Designing an antibody Fv against a YwpF-like protein

Target, a YwpF-like protein from Bacillaceae: MKSFRLISLQIVDEENVTDIEIKEGLIINKEDASGNWLIEVFVDEKFIPHFEEACEEQKDIVVQVVITKKENDPAAFKSKVCTIKRINGNASILLRGSLTKIKNDYPAMLLEYLLEQGFTGDDLLREFREKIVSRPKIVLPKKV

Starting heavy-chain and light-chain variable domains: VH: EVQLVESGGGLIQPGGSLRLSCAASGLTISDYIMHWVRQAPGKGLEWVSVLFWSGSSFYADSVKGRFTISRNNSKNTLYLQMNSLRAEDTAIYYCARGNHPQQDSWGQGTLVTVSS VL: DIQMTQSPSSVSASVGDRVTITCRASQGDIIFLAWYQQKPGKAPQLLIYAEDKRASGVPPRFSGSGSGTDFTLTITSLQPEDFASYYCQQVILLLHITFGGGTKVEIK

Computed backbone of the complex, before any changes:
């Protein structure tokens, strides 16, 4: 199980990208057989309506997240909203999801890039693991 | 090797204040979610507070409004400011790095006794 | 809100015995469940995380299982060093972190 600081979250639908201002966020790769990721955000309660219908209907939503540093490329997750809890004018919202393939084949592109830079052996593996999580926009969503 | 060392415990009268410290080595505390957990003598573990990367903090209901978690990044030290202490706050207080999947690390604890 | 009920509160067992400790949540929204071992006079140590994953250095005789509201820690062959108290812990991420009441395992 690996956990990362969540920097930003956007809800993506067919026509819109809705930016959700987060006060704190956490993303966890459970590293389970099902490939589950857990995403929690602490937000102003005004953002609850953006999640409420999806939670009640257990319908999938797509979220784009930036992990670790705000300069990193977004990763996209096909997600269900598991829990919405109100806390003194704010809310904690928990999502469970998996990486989506909406973007290009990022792992293959990242590997080719690192080989071009001359990384091999253990150095290549370390760089690949790091950058699959943190990479700039020219690559696909991050995958563990 | 990761080490967490608590200090600042002692005997205090009800209504008093104490500040606990947790000095970290082998890790940078601002990179982790940090916790305080307490254990009353002969009793179980009770979570007290958490401090996140942004400085966001959360507290158990039993301590809200009386305790404040904080850190000083240049000293790599976590703090728990405890005000308006009560007899039921008597416990060993542990600081802990609670964010798995790597190694969770606990300090040895510092005893706080609140008694007349 | 969410309460963790842990049972039994104590158990006496012999070396080699199978010991089962259960933890029940009052609601079924547990996202992350961990087990801790605490030996007398020592700080707690992480034993099991994410319901069934052993922490680094934990022997294979320890296993976790369960889902929803019911979770189990099993020791398949009790050893003398396993004399300790065991605590379950639920984490609903930022909101709620709760320990079970503990189970004391005593070696006969």
């Amino acid at each position: 199980m690996k956990s990362f600081r969540l920097i930003s979250l956007q809800i993506v639908d067919e026509e819109n990208v809705t930016d959700i201002e987060i006060k704190e966020g956490l993303i966890i790769n459970k590293e389970d057989a099902s490939g589950n990721w857990l995403i929690e955000v602490f937000v102003d309660e005004k953002f609850i309506p953006h999640f409420e219908e999806a939670c009640e209907e257990q319908k999938d939503i797509v979220v784009q997240v930036v992990i670790t540093k705000k300069e990193n490329d977004p990763a996209a997750f096909k997600s269900k909203v598991c829990t919405i809890k109100r806390i003194n004018g704010n809310a904690s919202i928990l999502l469970r999801g998996s990486l989506t393939k909406i973007k290009n084949d990022y792992p293959a592109m990242l590997l080719e890039y690192l080989l071009e830079q001359g990384f091999t052996g253990d150095d290549l593996l370390r760089e690949f693991r790091e950058k699959i999580v943190s990479r700039p926009k020219i690559v696909l969503p991050k995958k563990v | 090797e990761v080490q967490l060392v608590e200090s600042g415990g002692g005997l205090i009268q009800p209504g008093g204040s104490l500040r606990l410290s947790c000095a970290a080595s082998g890790l940078t505390i601002s990179d982790y979610i940090m916790h305080w957990v307490r254990q009353a003598p002969g009793k179980g573990l009770e979570w007290v507070s958490v401090l996140f990367w942004s400085g966001s903090s959360f507290y158990a209901d039993s301590v809200k409004g009386r305790f404040t978690i904080s850190r000083n990044n240049s000293k790599n030290t976590l703090y728990l400011q405890m005000n308006s202490l009560r007899a039921e706050d008597t416990a060993i207080y542990y600081c802990a790095r609670g964010n798995h999947p790597q190694q969770d690390s606990w300090g040895q604890g510092t005893l706080v006794t609140v008694s007349s | 809100d969410i309460q963790m009920t842990q049972s039994p509160s104590s158990v006496s067992a012999s070396v080699g015995d199978r010991v089962t400790i259960t933890c029940r949540a009052s609601q079924g929204d547990i996202i992350f469940l961990a087990w801790y071992q605490q030996k007398p006079g020592k700080a707690p140590q992480l034993l099991i995380y994410a319901e069934d994953k052993r922490a680094s250095g934990v022997p294979p005789r320890f296993s976790g299982s369960g889902s929803g509201t019911d979770f189990t820690l099993t020791i398949t062959s009790l050893q003398p060093e396993d004399f300790a108290s065991y605590y379950c812990q639920q984490v609903i991420l930022l909101l709620h972190i709760t320990f079970g009441g503990g189970t004391k395992v005593e070696i006969k």

The site spans target strands bearing nonpolar Leu26, Ile28, Leu38 and Phe42 alongside acidic Glu24 and Glu40, plus loop residues Met1 to Arg5, Lys30 and Glu31. Numbering is sequential along each chain, not by an antibody scheme.

All structures and binding effects here are computed, not measured, and may be mistaken. Each mutant is made from and compared with the incumbent, the best design so far.

1. Can heavy-chain N99D be regarded as beneficial for binding? Prediction: yes, it is beneficial. In CDR-H3, Asn99 only grazes target Ser3, whereas Asp99 rests against target Lys2, whose positive charge plausibly suits an acid. Heavy-chain Trp53 also gains contact with target Phe4, and light-chain Lys53 with target Glu31. This mutant becomes the incumbent.

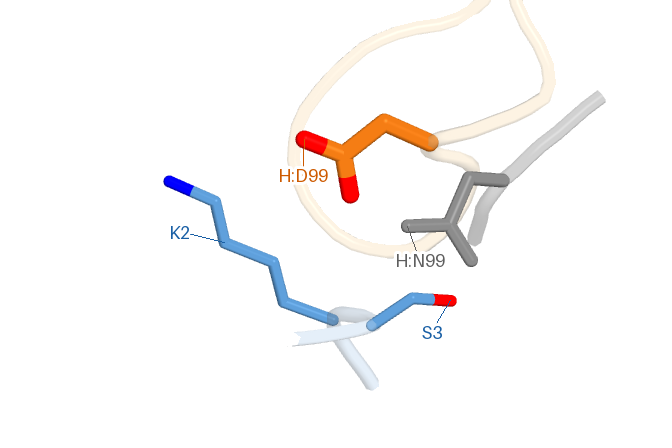
Heavy-chain N99D, with the old side chain gray, the new one orange, and target Lys2 and Ser3 blue. The close-ups each come from a single predicted structure, whose polar contacts are dashed; a bond that most other predictions lack is treated as absent in the text.

2. Is binding impaired by heavy-chain S54T+D99Y? Prediction: yes, severely. In the incumbent, Ser54 of CDR-H2 hydrogen-bonds to target Glu24, and Asp99 meets target Lys2. The mutant cannot be placed reliably on the target, so its contacts are unknown and neither change can be blamed alone.

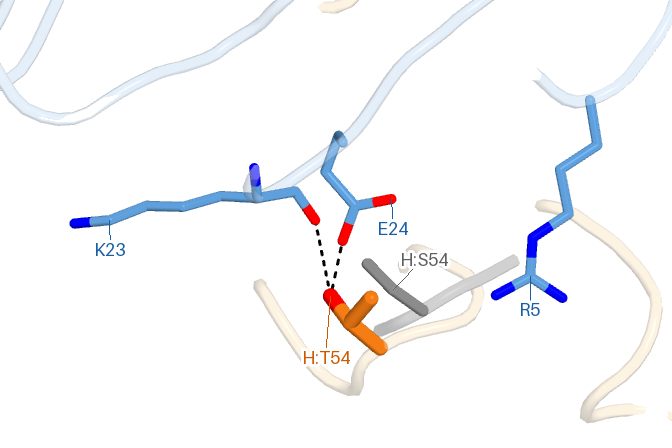
Heavy-chain S54T with target Arg5, Lys23 and Glu24.

3. Does light-chain L93S help or harm binding? Prediction: it helps. Leu93 of CDR-L3 lies against target Leu26 and Glu40, while serine only brushes Glu40. Light-chain His96 gains target Lys85, and light-chain Leu94 loses target Phe42. A small polar group may be a better neighbor for the acid than a greasy one. The change is kept.

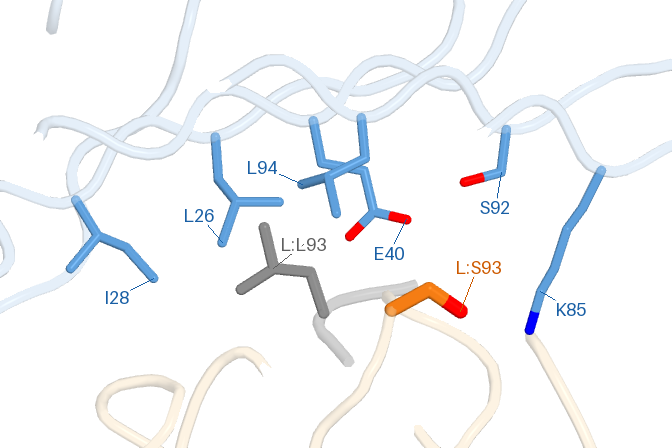
Light-chain L93S with target Leu26, Glu40 and Lys85.

4. Does heavy-chain F58M improve binding, or is it a liability? Prediction: it is a liability. Phe58 of CDR-H2 packs against target Phe42, but methionine scarcely reaches that ring or target Ile87. A flexible chain seems a poor substitute for contact between two rings.

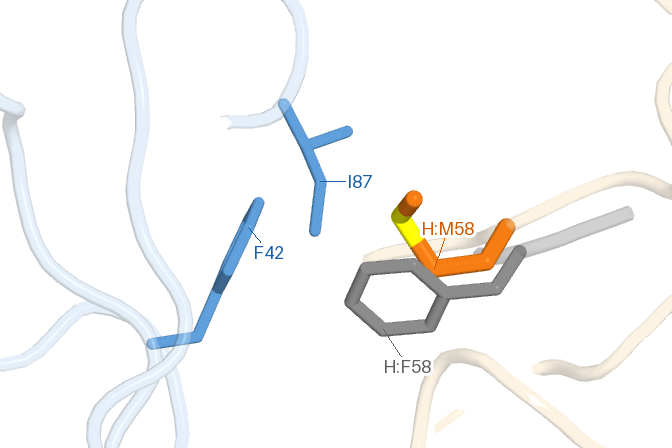
Heavy-chain F58M with target Phe42 and Ile87.

5. Is heavy-chain W53T + light-chain K53R beneficial for binding? Prediction: no, it is highly detrimental. Heavy-chain Trp53 covers target Phe4, Arg5 and Leu26; threonine keeps only the Arg5 packing, adding hydrogen bonds to target Arg5 and Glu24. Light-chain Lys53 leans on target Glu31; arginine forms a salt bridge there, touches target Met1 and bonds to the target Lys30 backbone. The new polar contacts may fail to repay the lost ring, though the two changes are not separated.

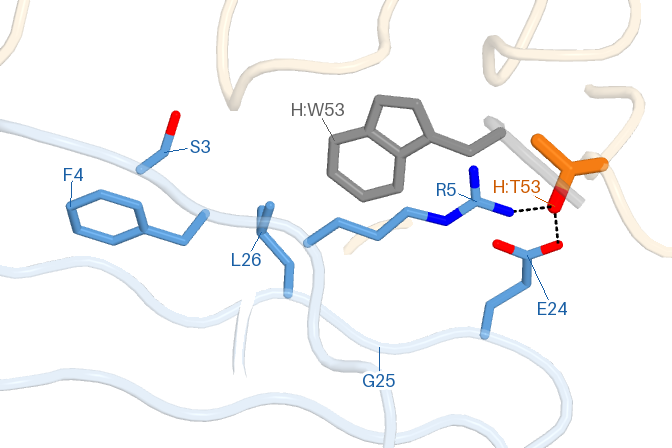
Heavy-chain W53T with target Phe4, Arg5, Glu24 and Leu26.

6. Is binding impaired by light-chain I31A+Y49V? Prediction: no, it is about preserved. Ile31 of CDR-L1 contacts target Leu38 and Leu94 and makes a backbone hydrogen bond to target Lys30; alanine only skims all three. Framework position 49 meets target Met1 either way. New contacts, heavy-chain Ile33 with target Leu26 and light-chain Ser93 with target Ser92, may compensate. The incumbent stays.

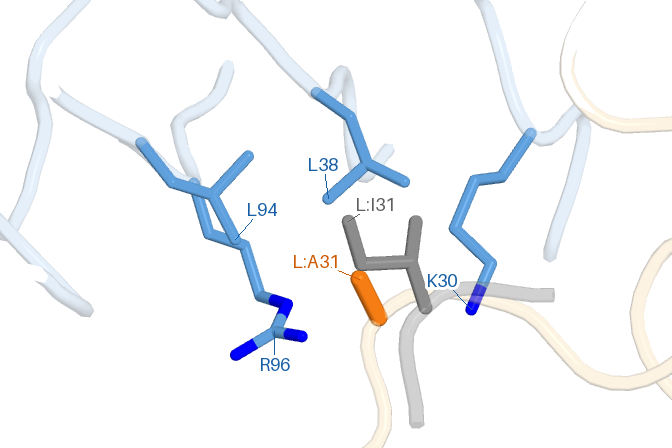
Light-chain I31A with target Lys30, Leu38 and Leu94.

7. Does heavy-chain D99L help or harm binding? Prediction: it harms. Leucine trades the aspartate's contact with target Lys2 for a backbone hydrogen bond to target Ser3, and light-chain His96 leaves target Lys85. Aspartate outdoes both asparagine and leucine, which suggests that its charge matters.

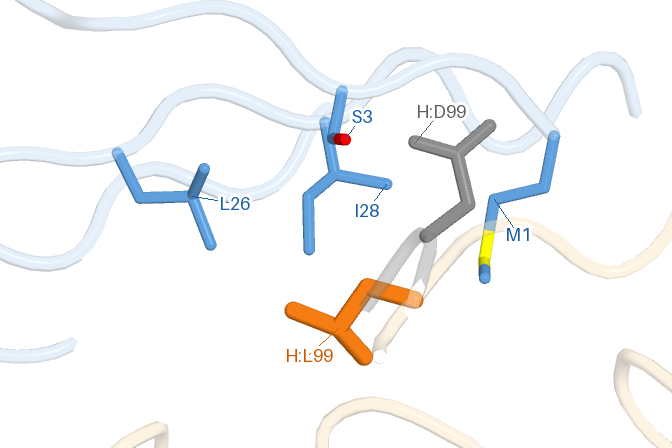
Heavy-chain D99L, the old binder overlaid on the new pose, with target Met1, Ser3, Leu26 and Ile28.

8. Does heavy-chain F58Y improve binding, or is it a liability? Prediction: it is a liability. Tyrosine adds only a hydroxyl, yet the packing on target Phe42 dwindles to a faint touch. An aromatic ring alone appears insufficient, perhaps because the polar tip is hard to accommodate.

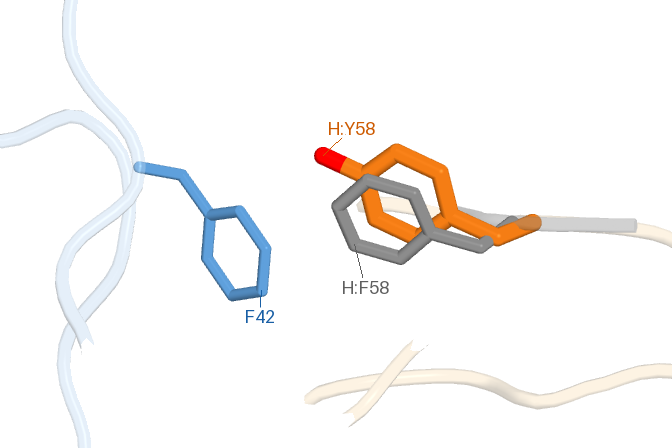
Heavy-chain F58Y with target Phe42.

9. Can heavy-chain F58I be regarded as beneficial for binding? Prediction: no, it is detrimental. Isoleucine loses target Phe42 and finds no lasting partner, although light-chain Leu95 picks up target Ser92. The branched chain is nonpolar but probably lacks phenylalanine's reach and flat face.

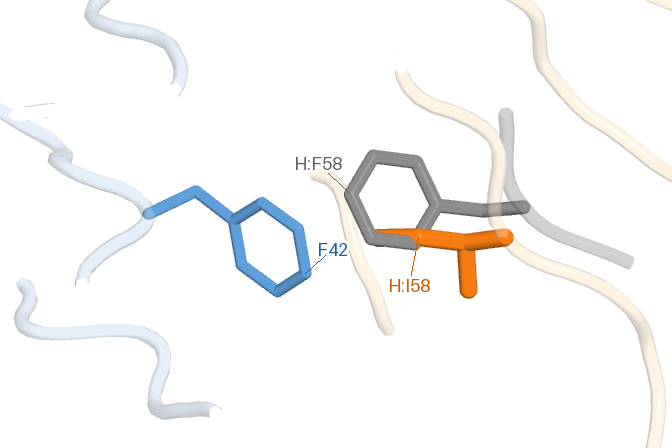
Heavy-chain F58I with target Phe42.

10. Is binding impaired by light-chain L94T? Prediction: no, it is roughly preserved. Like leucine, threonine touches target Leu26 and bonds through its backbone to target Glu40, but it replaces packing on Glu40 with another hydrogen bond. That bond may offset lost light-chain contacts with target Lys85, Ile87 and Leu94. The change is not kept.

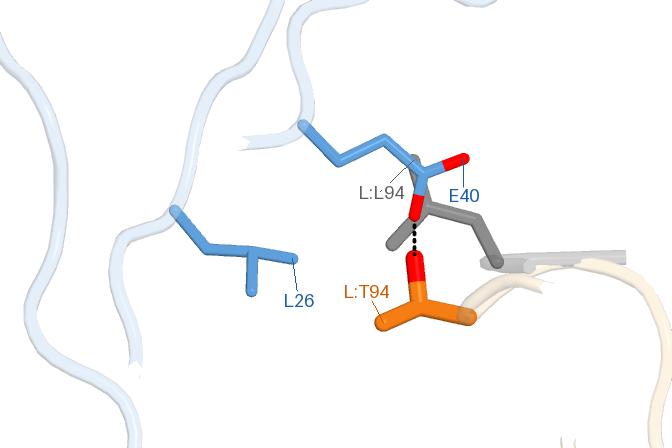
Light-chain L94T, the old binder overlaid on the new pose, with target Leu26 and Glu40.

11. Does heavy-chain Q102M help or harm binding? Prediction: neither, really. Gln102 of CDR-H3 hardly reaches target Met1, and methionine makes no consistent contact. The position seems too peripheral for this swap to matter, and the incumbent stands.

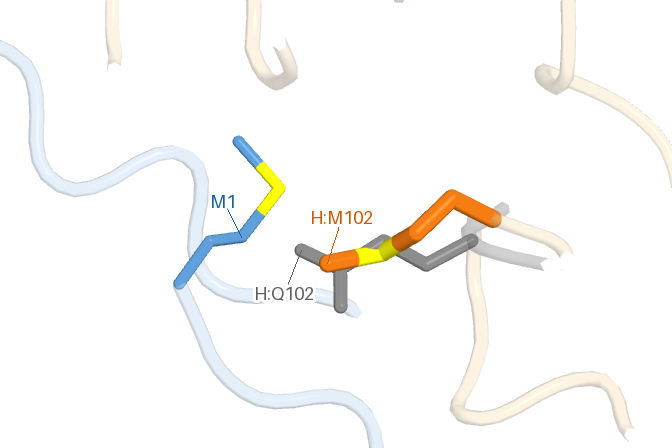
Heavy-chain Q102M with target Met1.

12. Does light-chain K53G improve binding, or is it a liability? Prediction: it is a liability. Lys53 of CDR-L2 rests on target Glu31, and glycine has no side chain to offer. Heavy-chain Pro101 gains target Leu26, while light-chain His96 loses target Lys85. Removing a long, positive neighbor of Glu31 is a likely cost.

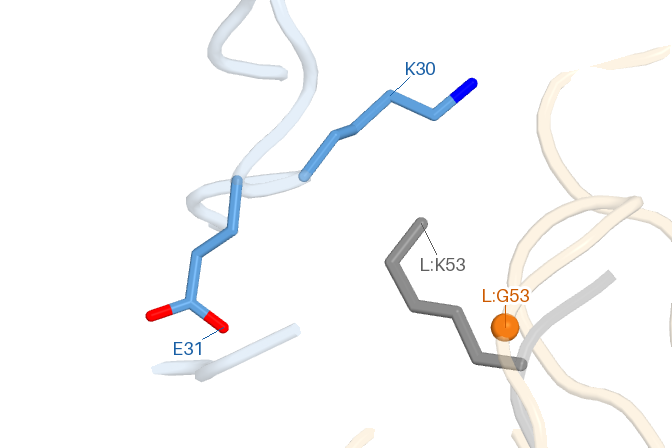
Light-chain K53G with target Lys30 and Glu31.

13. Is heavy-chain W53Q beneficial for binding? Prediction: no, it is detrimental. Glutamine holds none of tryptophan's contacts with target Phe4, Arg5 and Leu26. Heavy-chain Ser54 also loses its backbone bond to target Glu24, and light-chain Ala50 and His96 part from target Met1 and Lys85, respectively. This single change supports the idea that the broad ring helps seat CDR-H2.

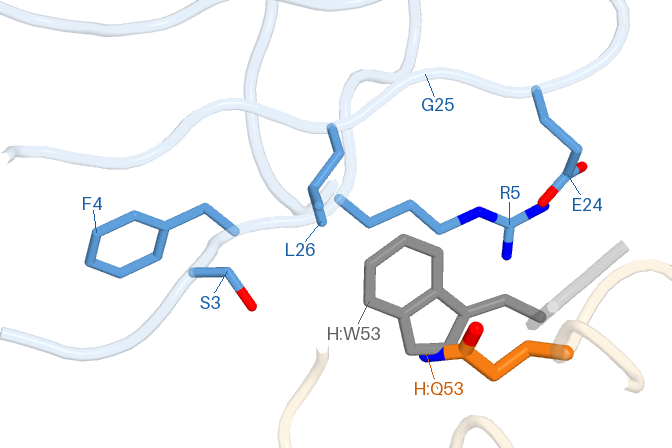
Heavy-chain W53Q with target Phe4, Arg5, Glu24 and Leu26.

14. Is binding impaired by light-chain L94F? Prediction: not at all; it is enhanced. Phenylalanine keeps leucine's packing on target Leu26 and Glu40 and its backbone bond to Glu40. The unchanged partners do not explain the gain, though the larger ring may fill the space better. This mutant becomes the incumbent.

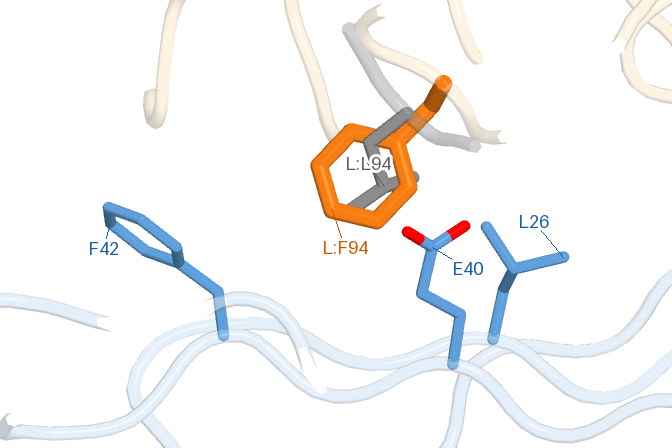
Light-chain L94F with target Leu26, Glu40 and Phe42.

15. Does heavy-chain F58T help or harm binding? Prediction: it harms, greatly. Threonine gives up the contact with target Phe42. Nearby, heavy-chain Ser54 loses its bond to the target Lys23 backbone, and heavy-chain Ser56 loses a hydrogen bond and packing with target Glu24. A small polar residue here seems to loosen the surrounding loop.

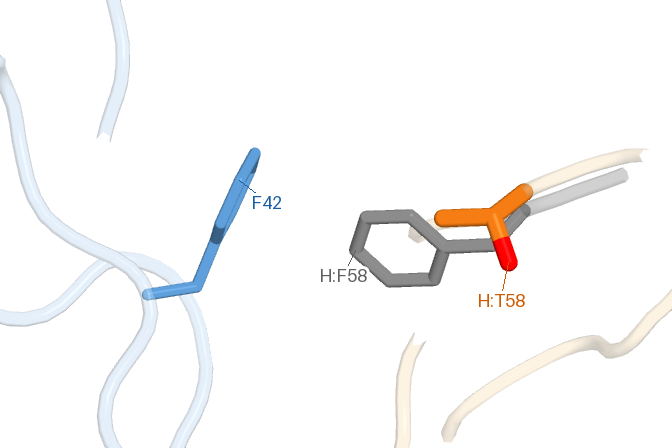
Heavy-chain F58T with target Phe42.

16. Does heavy-chain S54A + light-chain F32L improve binding, or is it a liability? Prediction: it improves binding. Alanine drops serine's side-chain bonds to target Lys23 and Glu24 but keeps the backbone bond to Glu24. Heavy-chain Gly55 and Ser56 add their own backbone bonds to that residue, and Ser56 reaches target Phe42. In CDR-L1, leucine retains phenylalanine's contacts with target Lys30 and Leu38 but loses Ile28. A closer-fitting CDR-H2 may explain the gain, but neither change is tested alone. Both are kept.

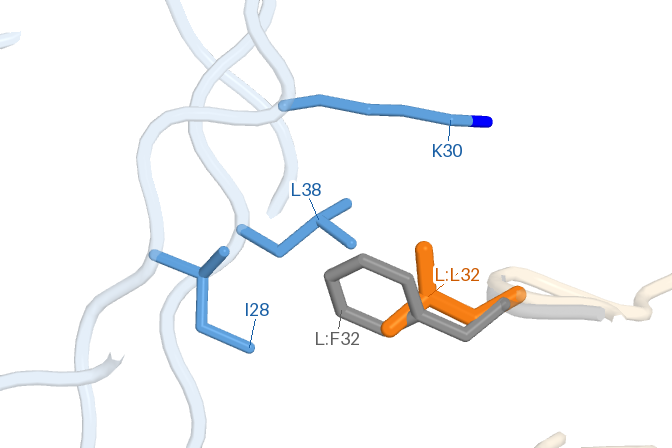
Light-chain F32L with target Ile28, Lys30 and Leu38.

The best design overall is mutant 16, carrying heavy-chain S54A+N99D and light-chain F32L+L93S+L94F. It is predicted to bind far better than the start, with a confidently modelled interface.

Final sequence: VH: EVQLVESGGGLIQPGGSLRLSCAASGLTISDYIMHWVRQAPGKGLEWVSVLFWAGSSFYADSVKGRFTISRNNSKNTLYLQMNSLRAEDTAIYYCARGDHPQQDSWGQGTLVTVSS VL: DIQMTQSPSSVSASVGDRVTITCRASQGDIILLAWYQQKPGKAPQLLIYAEDKRASGVPPRFSGSGSGTDFTLTITSLQPEDFASYYCQQVISFLHITFGGGTKVEIK

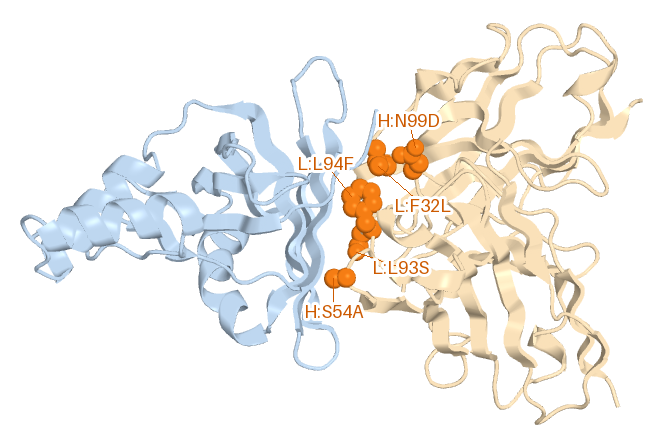
The final complex, with the target pale blue, the binder pale orange and side chains that differ from the start as orange spheres.

What does this target want? On the heavy chain, the predictions favor tryptophan at 53 over target Phe4, Arg5 and Leu26, phenylalanine at 58 against target Phe42, and aspartate at 99 beside target Lys2. Backbone bonds from heavy-chain positions 54 to 56 hold target Glu24, with alanine sufficing at 54 when paired with light-chain Leu32.

On the light chain, they favor a small polar serine at 93, which ends up hydrogen-bonded to target Glu40, phenylalanine at 94 across target Leu26, Ile28 and Glu40, and lysine at 53 by target Glu31.

They argue against smaller polar replacements for heavy-chain Trp53, even close substitutes for heavy-chain Phe58, removing the charge of heavy-chain Asp99, and stripping the side chain from light-chain Lys53.